Scientist: Let's begin with a tryptophan. It sits on a helix of an antibiotic biosynthesis monooxygenase from Hyphomonadaceae, in the patch where our nanobody lands, with charged residues all around it. Here are the two chains, each numbered straight through from its first residue.

Target: MFTVIYRWKLKTGQEEAFRGRWAEATRMIRSRCGSYGSSLFYEADNIWCAIACWPSSEARDDCTREDPVPEKVWEKMRACVEERLPARELTLDTYLWSGEIRENPEASR

Starting nanobody: QVQLQESGGGLVQPGGSLRLSCAASGTTFTTDPEGWYRQAPGKERELVASISSRGRVYYAESVEGRFTISRDNVKNTLYLQMNSLKPEDTAMYYCRDFDFFSWGQGTQVTVSS

Structure prediction before any mutation:
């Protein structure tokens, strides 16, 4: 499993718009390129982080070349971003997740 | 904000060479997949070359063996070395950051006698 961690500092007041465009793009990538999907996280100081998982780095590279997401969706997503931070690429070593993590367990805290 | 600026285009004779540059600010090419696209009049924009975050390169069949993509992480600059240029390489050339999905404004390459 190949994993990419993306990080963005968002413009104040653009968080809802970003979430919507990010989710739209992520669904298209998952359905068209066979990614395992992604989760969006809040870090701190209006920095948001996405963890995207792929069967392989080749699958991600192939999807990048195919580019299934309309440019308008990317443009609207970019408009929400104040600064993009360096991404991280990871190869899965050990998998110890519970099979019961299905919702945001901390949403009400 | 991410900004991409292409340069190095121009008029060149068939068989000539050009080196395109794409300077980036607000991002780093060391971790981003990036690419060069071109668009000729009346045609769709096509991917010419790309480089993955790990350095894996792709070339369109029409340019393989003639074009070389590279990047300089110190200068934060993406390059396209274009050799043995043909009239069919005439197009507006754009660089792109795939992780931020940003485009530059383009640089014109014209190959004619």
């Amino acid at each position: 499993m190949f994993t990419v961690i993306y990080r963005w500092k968002l413009k104040t007041g653009q968080e809802e718009a970003f979430r919507g465009r990010w989710a739209e793009a992520t669904r298209m990538i998952r359905s068209r390129c066979g990614s395992y999907g992604s989760s969006l996280f809040y870090e701190a100081d209006n920095i948001w982080c996405a963890i995207a998982c792929w069967p392989s780095s080749e699958a991600r590279d192939d999807c990048t070349r195919e580019d299934p997401v309309p440019e308008k969706v990317w443009e609207k997503m970019r408009a929400c971003v104040e600064e993009r931070l360096p991404a991280r690429e990871l190869t899965l070593d050990t998998y110890l997740w519970s099979g019961e993590i299905r919702e945001n367990p901390e949403a009400s805290r | 904000q991410v900004q991409l600026q292409e340069s190095g285009g121009g008029l060149v004779q068939p068989g000539g060479s050009l080196r395109l540059s794409c300077a980036a600010s607000g991002t780093t090419f060391t971790t981003d997949p990036e690419g060069w696209y071109r668009q000729a009049p009346g045609k769709e924009r096509e991917l010419v070359a790309s480089i993955s975050s790990r350095g894996r390169v792709y070339y369109a069949e029409s340019v393989e063996g003639r074009f070389t993509i590279s990047r300089d992480n110190v200068k934060n600059t993406l390059y396209l070395q274009m050799n043995s240029l043909k009239p069919e390489d005439t197009a507006m050339y754009y660089c792109r950051d795939f992780d931020f999905f940003s485009w530059g404004q383009g640089t014109q390459v014209t190959v004619s006698s």

Colleague: That tryptophan is the target's W74. In the starting model, the binder's F101, in CDR3, lies against it. Nearby are acidic D67 and E71 and basic R78. Further off, R60, D61 and R65 face CDR2, while R84 faces CDR1. Bear in mind that the structures and the binding outcomes we discuss are all computed predictions; none has been measured.

Scientist: First step, then. The binder's S53, in CDR2, hydrogen-bonds to the target's E89. Would S53E likely compromise the hold of the binder on the target?

Colleague: Yes, the prediction is a weaker hold, so the starting design stays the current lead. The model can't place E53 reliably. A plausible reason is charge: glutamate brings a second negative group towards E89.

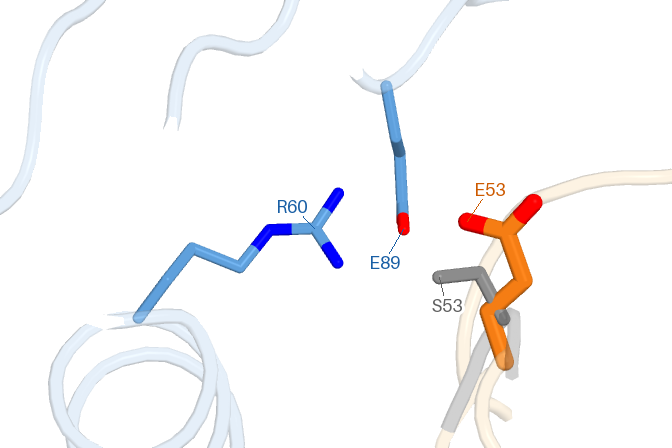
S53E in close-up, with the old side chain in gray, the new one in orange, and the target's R60 and E89 in blue. Only one of the repeated predictions is pictured each time, with dashes for its possible hydrogen bonds; the description keeps to bonds found in a majority of the models.

Scientist: Next, F100W/F101R, both in CDR3. F100 touches the target's R78, V81 and R84. F101 lies on W74, and its backbone hydrogen-bonds to R78. Would this variant be preferred over the current lead for engaging the target?

Colleague: Yes, it is predicted to bind better, and both edits carry forward. W100 keeps all three of F100's neighbors and adds a backbone hydrogen bond to R78. R101 stays on W74, keeps its own backbone bond to R78, and gains a salt bridge with D67. The binder's D99 does lose its contact with Y6. Probably the larger aromatic and the new positive charge both suit their surroundings, but the step can't divide the credit.

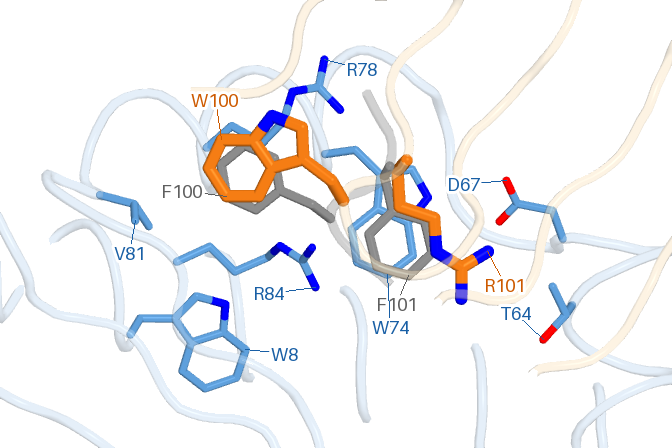
F100W/F101R in close-up, with the target's W8, T64, D67, W74, R78, V81 and R84.

Scientist: On that lead, P33W/R56N. P33, in CDR1, makes only slight contact with R60. R56, in CDR2, rests on E58 and forms a salt bridge with D61, though it also sits near R65, which has the same charge. Does this variant lose affinity for the target?

Colleague: Yes, a large loss is predicted, and neither edit is kept. W33 reaches D61 and T64, but N56 holds no lasting contact with the target. My inference is that neutral asparagine can't replace arginine's charge pairing with D61. The tryptophan came along too, so its share is unknown.

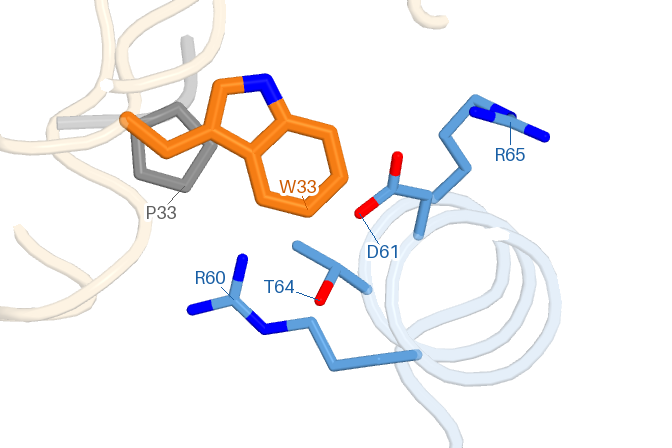
P33W in close-up, with the target's R60, D61, T64 and R65.

Scientist: Could I trouble you to assess whether D32E/S102T turns this into a better or a worse binder? D32, in CDR1, forms a salt bridge with R84, and S102, in CDR3, only grazes R78.

Colleague: A worse binder, by prediction, so the lead is unchanged. E32 keeps the salt bridge, and T102 still only grazes R78. The one listed loss is elsewhere: the binder's W103 no longer hydrogen-bonds to E71. That may contribute, but the contacts don't really explain the result.

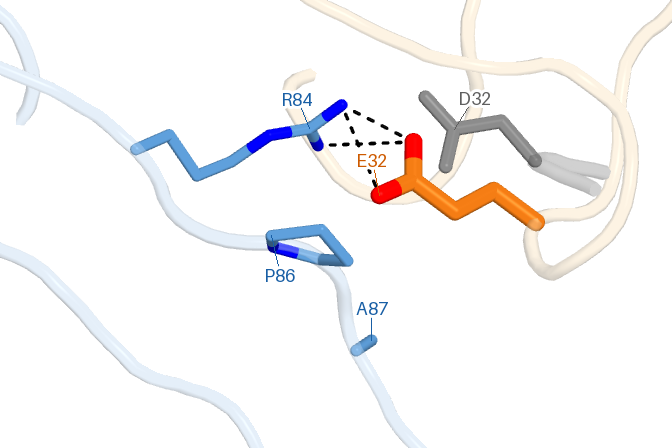
D32E in close-up, with the target's R84, P86 and A87.

Scientist: Now S53N/R101I. S53 still hydrogen-bonds to E89, and R101 has its salt bridge with D67, its contact with W74 and its backbone bond to R78. Would this pair likely compromise the binder's hold?

Colleague: Yes, the hold is predicted to weaken, and both edits are dropped. N53 keeps the hydrogen bond to E89 and rests against it as well. I101 keeps W74 and the backbone bond, but not the salt bridge. Isoleucine has no charge to offer D67, which is the likelier weakness, although the two edits weren't separated.

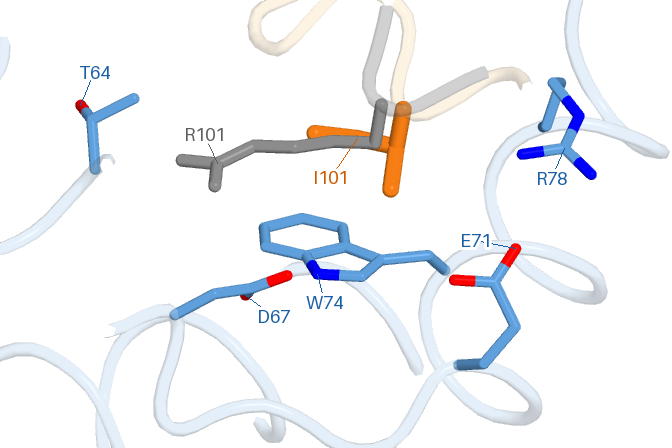
R101I in close-up, with the target's T64, D67, E71, W74 and R78.

Scientist: One edit alone this time: R54I, in CDR2. In the current lead, R54 forms a salt bridge with E89 and hydrogen-bonds to T91. Would the variant be preferred for engaging the target?

Colleague: No, the current lead is predicted to bind better. I54 finds no steady contact. An uncharged, greasy side chain can make neither the salt bridge nor the hydrogen bond, and that probably accounts for the loss.

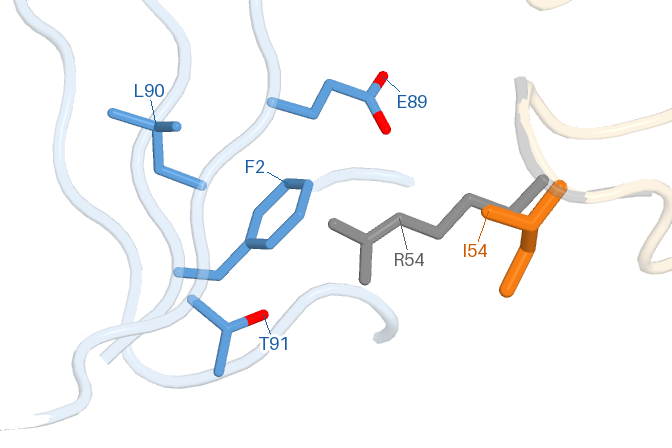
R54I in close-up, with the target's F2, E89, L90 and T91.

Scientist: Then S52E/S102E. S52, in CDR2, has a slight contact with D61, and S102 has one with R78. Does the variant lose affinity for the target?

Colleague: No, it is predicted to gain affinity, and both edits join the lead. E52 forms a salt bridge with R65 and lies against both R65 and D61, despite sharing D61's negative charge. E102 still only grazes R78. Around them, S53 turns from E89 to F2, R60 and D61, R54 gives up its salt bridge with E89, and W103 loses its bond to E71. The opposite charges of E52 and R65 may drive the gain, but E102 arrived in the same step.

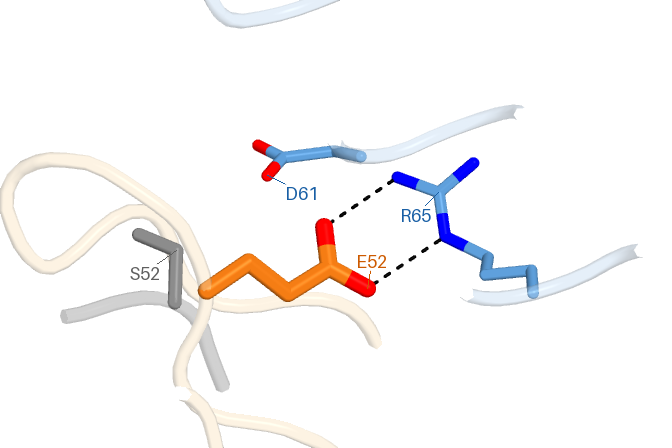
S52E in close-up, with the target's D61 and R65.

Scientist: Could I trouble you to assess D32W/Y58D on this new lead: better binder or worse? D32 has its salt bridge with R84, and Y58, in CDR2, rests on R65.

Colleague: A much worse binder, by prediction, so neither edit is kept. Neither new side chain is placed with any confidence, so there are no new contacts to interpret. One likely cost is that tryptophan lacks the negative charge D32 offered R84.

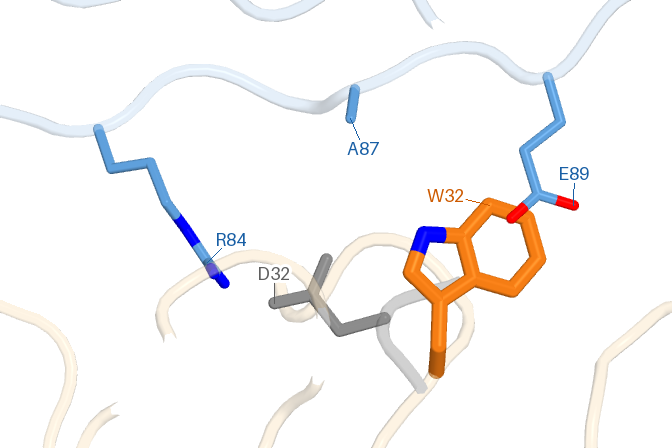
D32W in close-up, with the target's R84, A87 and E89.

Scientist: T31S/R101E next. T31, in CDR1, lightly touches A87 and E89. R101's side chain now hydrogen-bonds to the backbone of T64, besides its salt bridge with D67 and its contact with W74. Would this likely compromise the hold?

Colleague: Yes, and severely, according to the prediction; the lead stands. S31 hydrogen-bonds to the backbone of A87. E101 keeps W74 and makes a backbone bond to R78, but its negative charge now sits near D67's. That repulsion is the likeliest reason. E102 gains a salt bridge with R78, while the binder's R96 loses its salt bridge with E71.

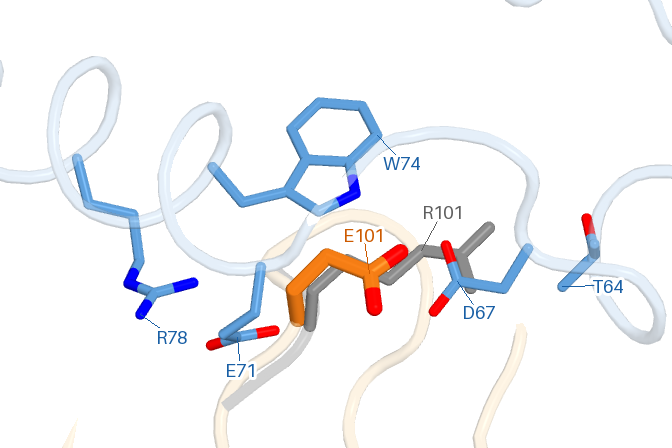
R101E in close-up, with the target's T64, D67, E71, W74 and R78.

Scientist: That brings up R96 itself, in CDR3. In the lead it forms salt bridges with both D67 and E71. Would R96I be preferred over the current lead?

Colleague: Yes, it is predicted to bind better, and it carries forward. Yet I96 has no steady contact with the target, and both salt bridges are gone. R101 now rests against D67 as well as pairing with it. The contacts don't explain why the exchange pays, but the edit was made alone, so the predicted gain belongs to it.

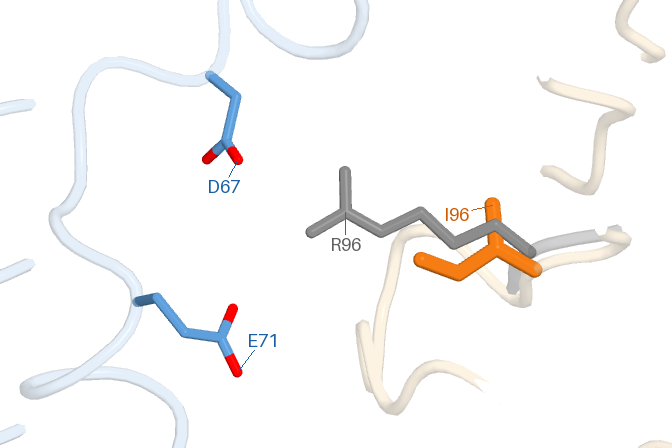
R96I in close-up, with the target's D67 and E71.

Scientist: Another single edit, Y58Q. Y58 rests on R65. Does the variant lose affinity for the target?

Colleague: Yes, a great deal is predicted to be lost, so tyrosine stays. Q58 hardly reaches R65, and the binder's F29, in CDR1, lets go of R84, L85 and P86. New contacts appear elsewhere, including a salt bridge from E102 to R78, without rescuing the design. Glutamine lacks tyrosine's aromatic ring, which is probably what R65 misses.

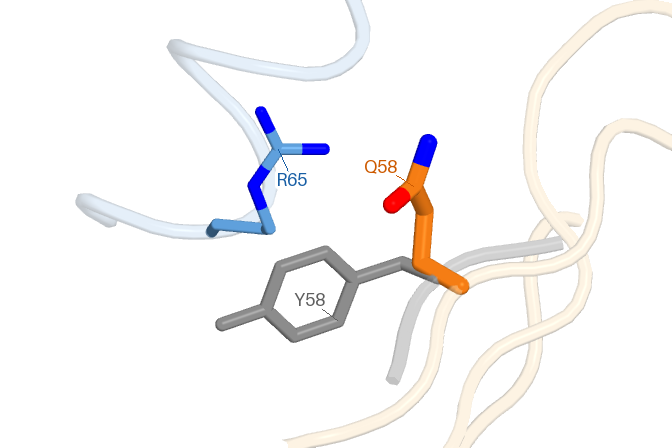
Y58Q in close-up, with the target's R65.

Scientist: Could I trouble you to assess whether W100D/E102W makes a better or a worse binder? W100 covers R78, V81 and R84 and has its backbone bond to R78. E102 now rests on R78.

Colleague: A worse binder, by prediction, and the lead stays as it was. D100 forms a salt bridge with R84 and both touches and hydrogen-bonds to the target's W8. W102 covers R78 and V81. F29 again loses R84, L85 and P86. Aspartate's new charge pairing probably doesn't repay the lost aromatic surface at 100, though the edit at 102 clouds the reading.

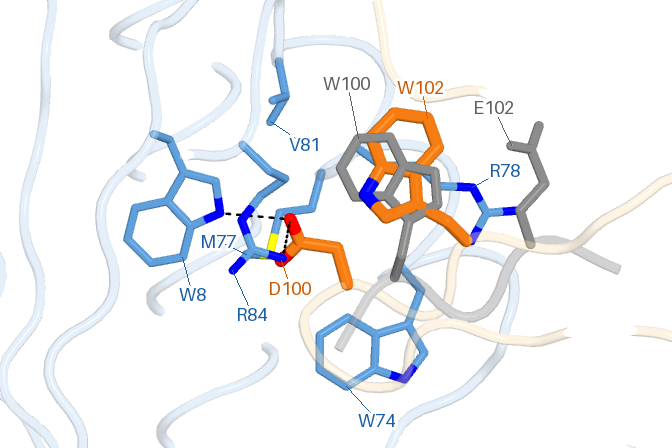
W100D/E102W in close-up, with the target's W8, W74, M77, R78, V81 and R84.

Scientist: W100 comes up again, in D97E/W100N. D97, also in CDR3, forms a salt bridge with R84. Would this pair likely compromise the hold?

Colleague: Yes, by a wide margin in the prediction, so neither is adopted. E97 keeps the salt bridge. N100 keeps the backbone bond to R78 and touches R78 and R84, but loses V81. The smaller, non-aromatic side chain at 100 is the likelier culprit.

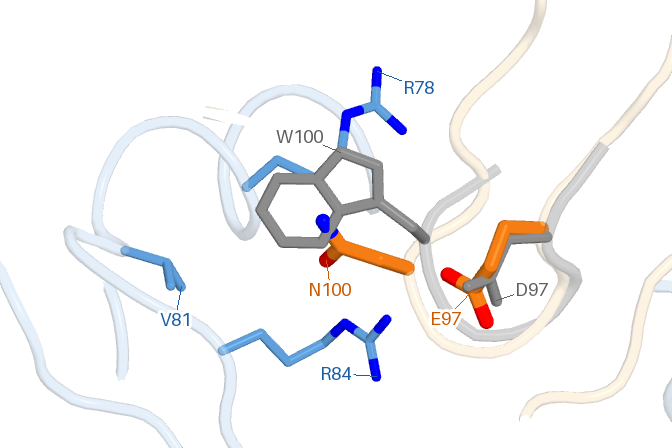
D97E/W100N in close-up, with the target's R78, V81 and R84.

Scientist: Now D32W/E52M. D32 pairs with R84. E52 pairs with R65 and lies against D61. Would this variant be preferred for engaging the target?

Colleague: No, the current lead is predicted to bind better. W32 has no steady contact. M52 touches D61 and T64 but, being uncharged, can't pair with R65. P33 loses R60, and S53 swaps F2 and R60 for E89. Two salt bridges vanish together, so the blame is shared.

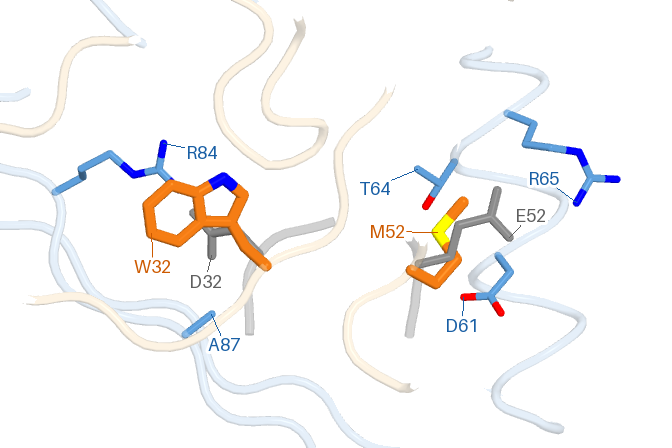
D32W/E52M in close-up, with the target's D61, T64, R65, R84 and A87.

Scientist: And D32W/S53T? S53 now touches F2 and hydrogen-bonds to R60 and D61. Does the variant lose affinity for the target?

Colleague: Yes, heavily, by prediction, and both edits are set aside. T53 keeps S53's contacts and adds S57, while W32 only grazes R60. F29 loses R84, L85 and P86. With so much preserved at 53, losing D32's charge opposite R84 looks the likelier cause, though that is inference.

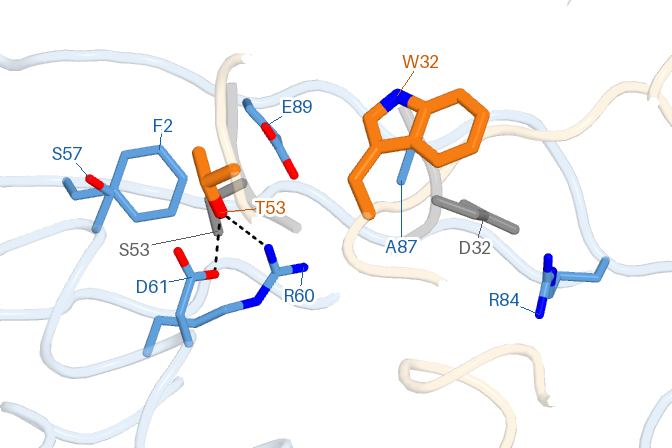
D32W/S53T in close-up, with the target's F2, S57, R60, D61, R84, A87 and E89.

Scientist: D32W/Y58D returns, now on the lead that carries R96I. D32 still pairs with R84, and Y58 still rests on R65. Could I trouble you to assess it again: better or worse?

Colleague: Much worse, by prediction, as before. This time the side chains can be placed: W32 lies against R84, L85 and P86, and D58 forms a salt bridge with R65. But F29 loses L85 and P86, and P33 loses R60. Contacts at the edited positions look respectable, so they don't explain the size of the loss.

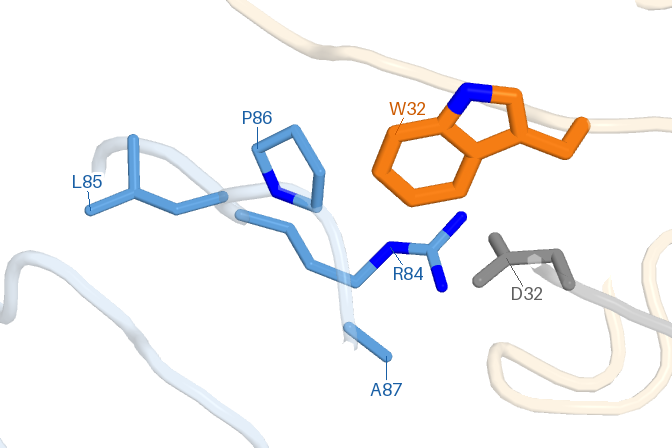
D32W in close-up, with the old binder laid onto the new pose and the target's R84, L85, P86 and A87.

Scientist: S53N/R101N, then. S53 has its bonds to R60 and D61, and R101 reaches T64, D67, W74 and R78. Would this likely compromise the hold?

Colleague: Yes, a far weaker hold is predicted, and neither edit is taken. Neither asparagine is placed reliably. Being neutral, N101 couldn't pair with D67 as arginine does, which may be part of the loss.

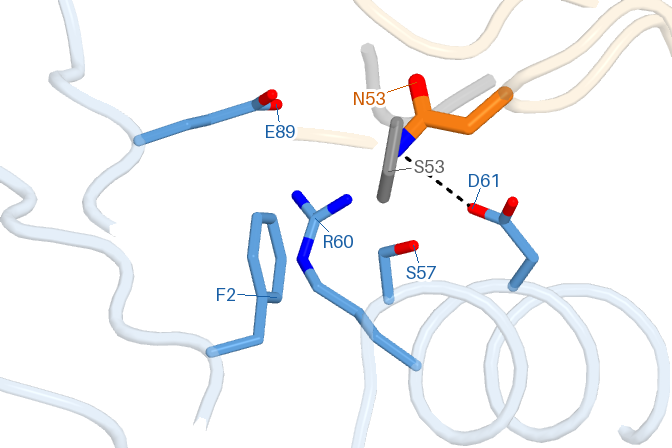
S53N in close-up, with the target's F2, S57, R60, D61 and E89.

Scientist: So where does that leave the overall best?

Colleague: With the lead from the R96I step. It carries S52E, R96I, F100W, F101R and S102E, and is predicted to bind far better than the starting design.

Final nanobody: QVQLQESGGGLVQPGGSLRLSCAASGTTFTTDPEGWYRQAPGKERELVASIESRGRVYYAESVEGRFTISRDNVKNTLYLQMNSLKPEDTAMYYCIDFDWREWGQGTQVTVSS

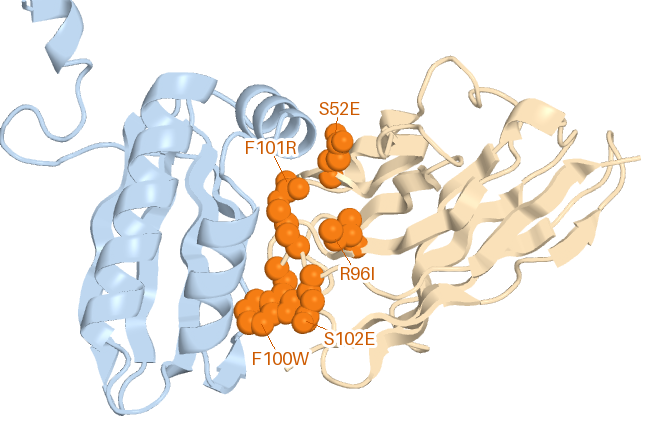
The whole final complex, with the target in pale blue, the binder in pale orange, and the side chains that differ from the start as orange spheres.

Scientist: What does this target want from a binder?

Colleague: The predictions favor matching its charges while keeping aromatics where they already fit. At 101, arginine suits D67 and W74; isoleucine, glutamate and asparagine all fared worse, though always alongside another edit. At 100, a broad aromatic over R78, V81 and R84 is favored over aspartate or asparagine, with the same caveat. Y58 should stay aromatic against R65: glutamine alone was costly.

Scientist: And the rest of CDR1 and CDR2?

Colleague: Keep R54, whose loss hurt on its own, and probably R56, which pairs with E58 and D61. Glutamate at 52 looks useful opposite R65. Keep serine at 53: glutamate alone did worse, and asparagine and threonine failed in pairs. Keep aspartate at 32 facing R84, since every pair containing tryptophan there lost. Avoid negative charge beside D67 or E89. And don't assume every salt bridge pays: giving up R96's two was predicted to help.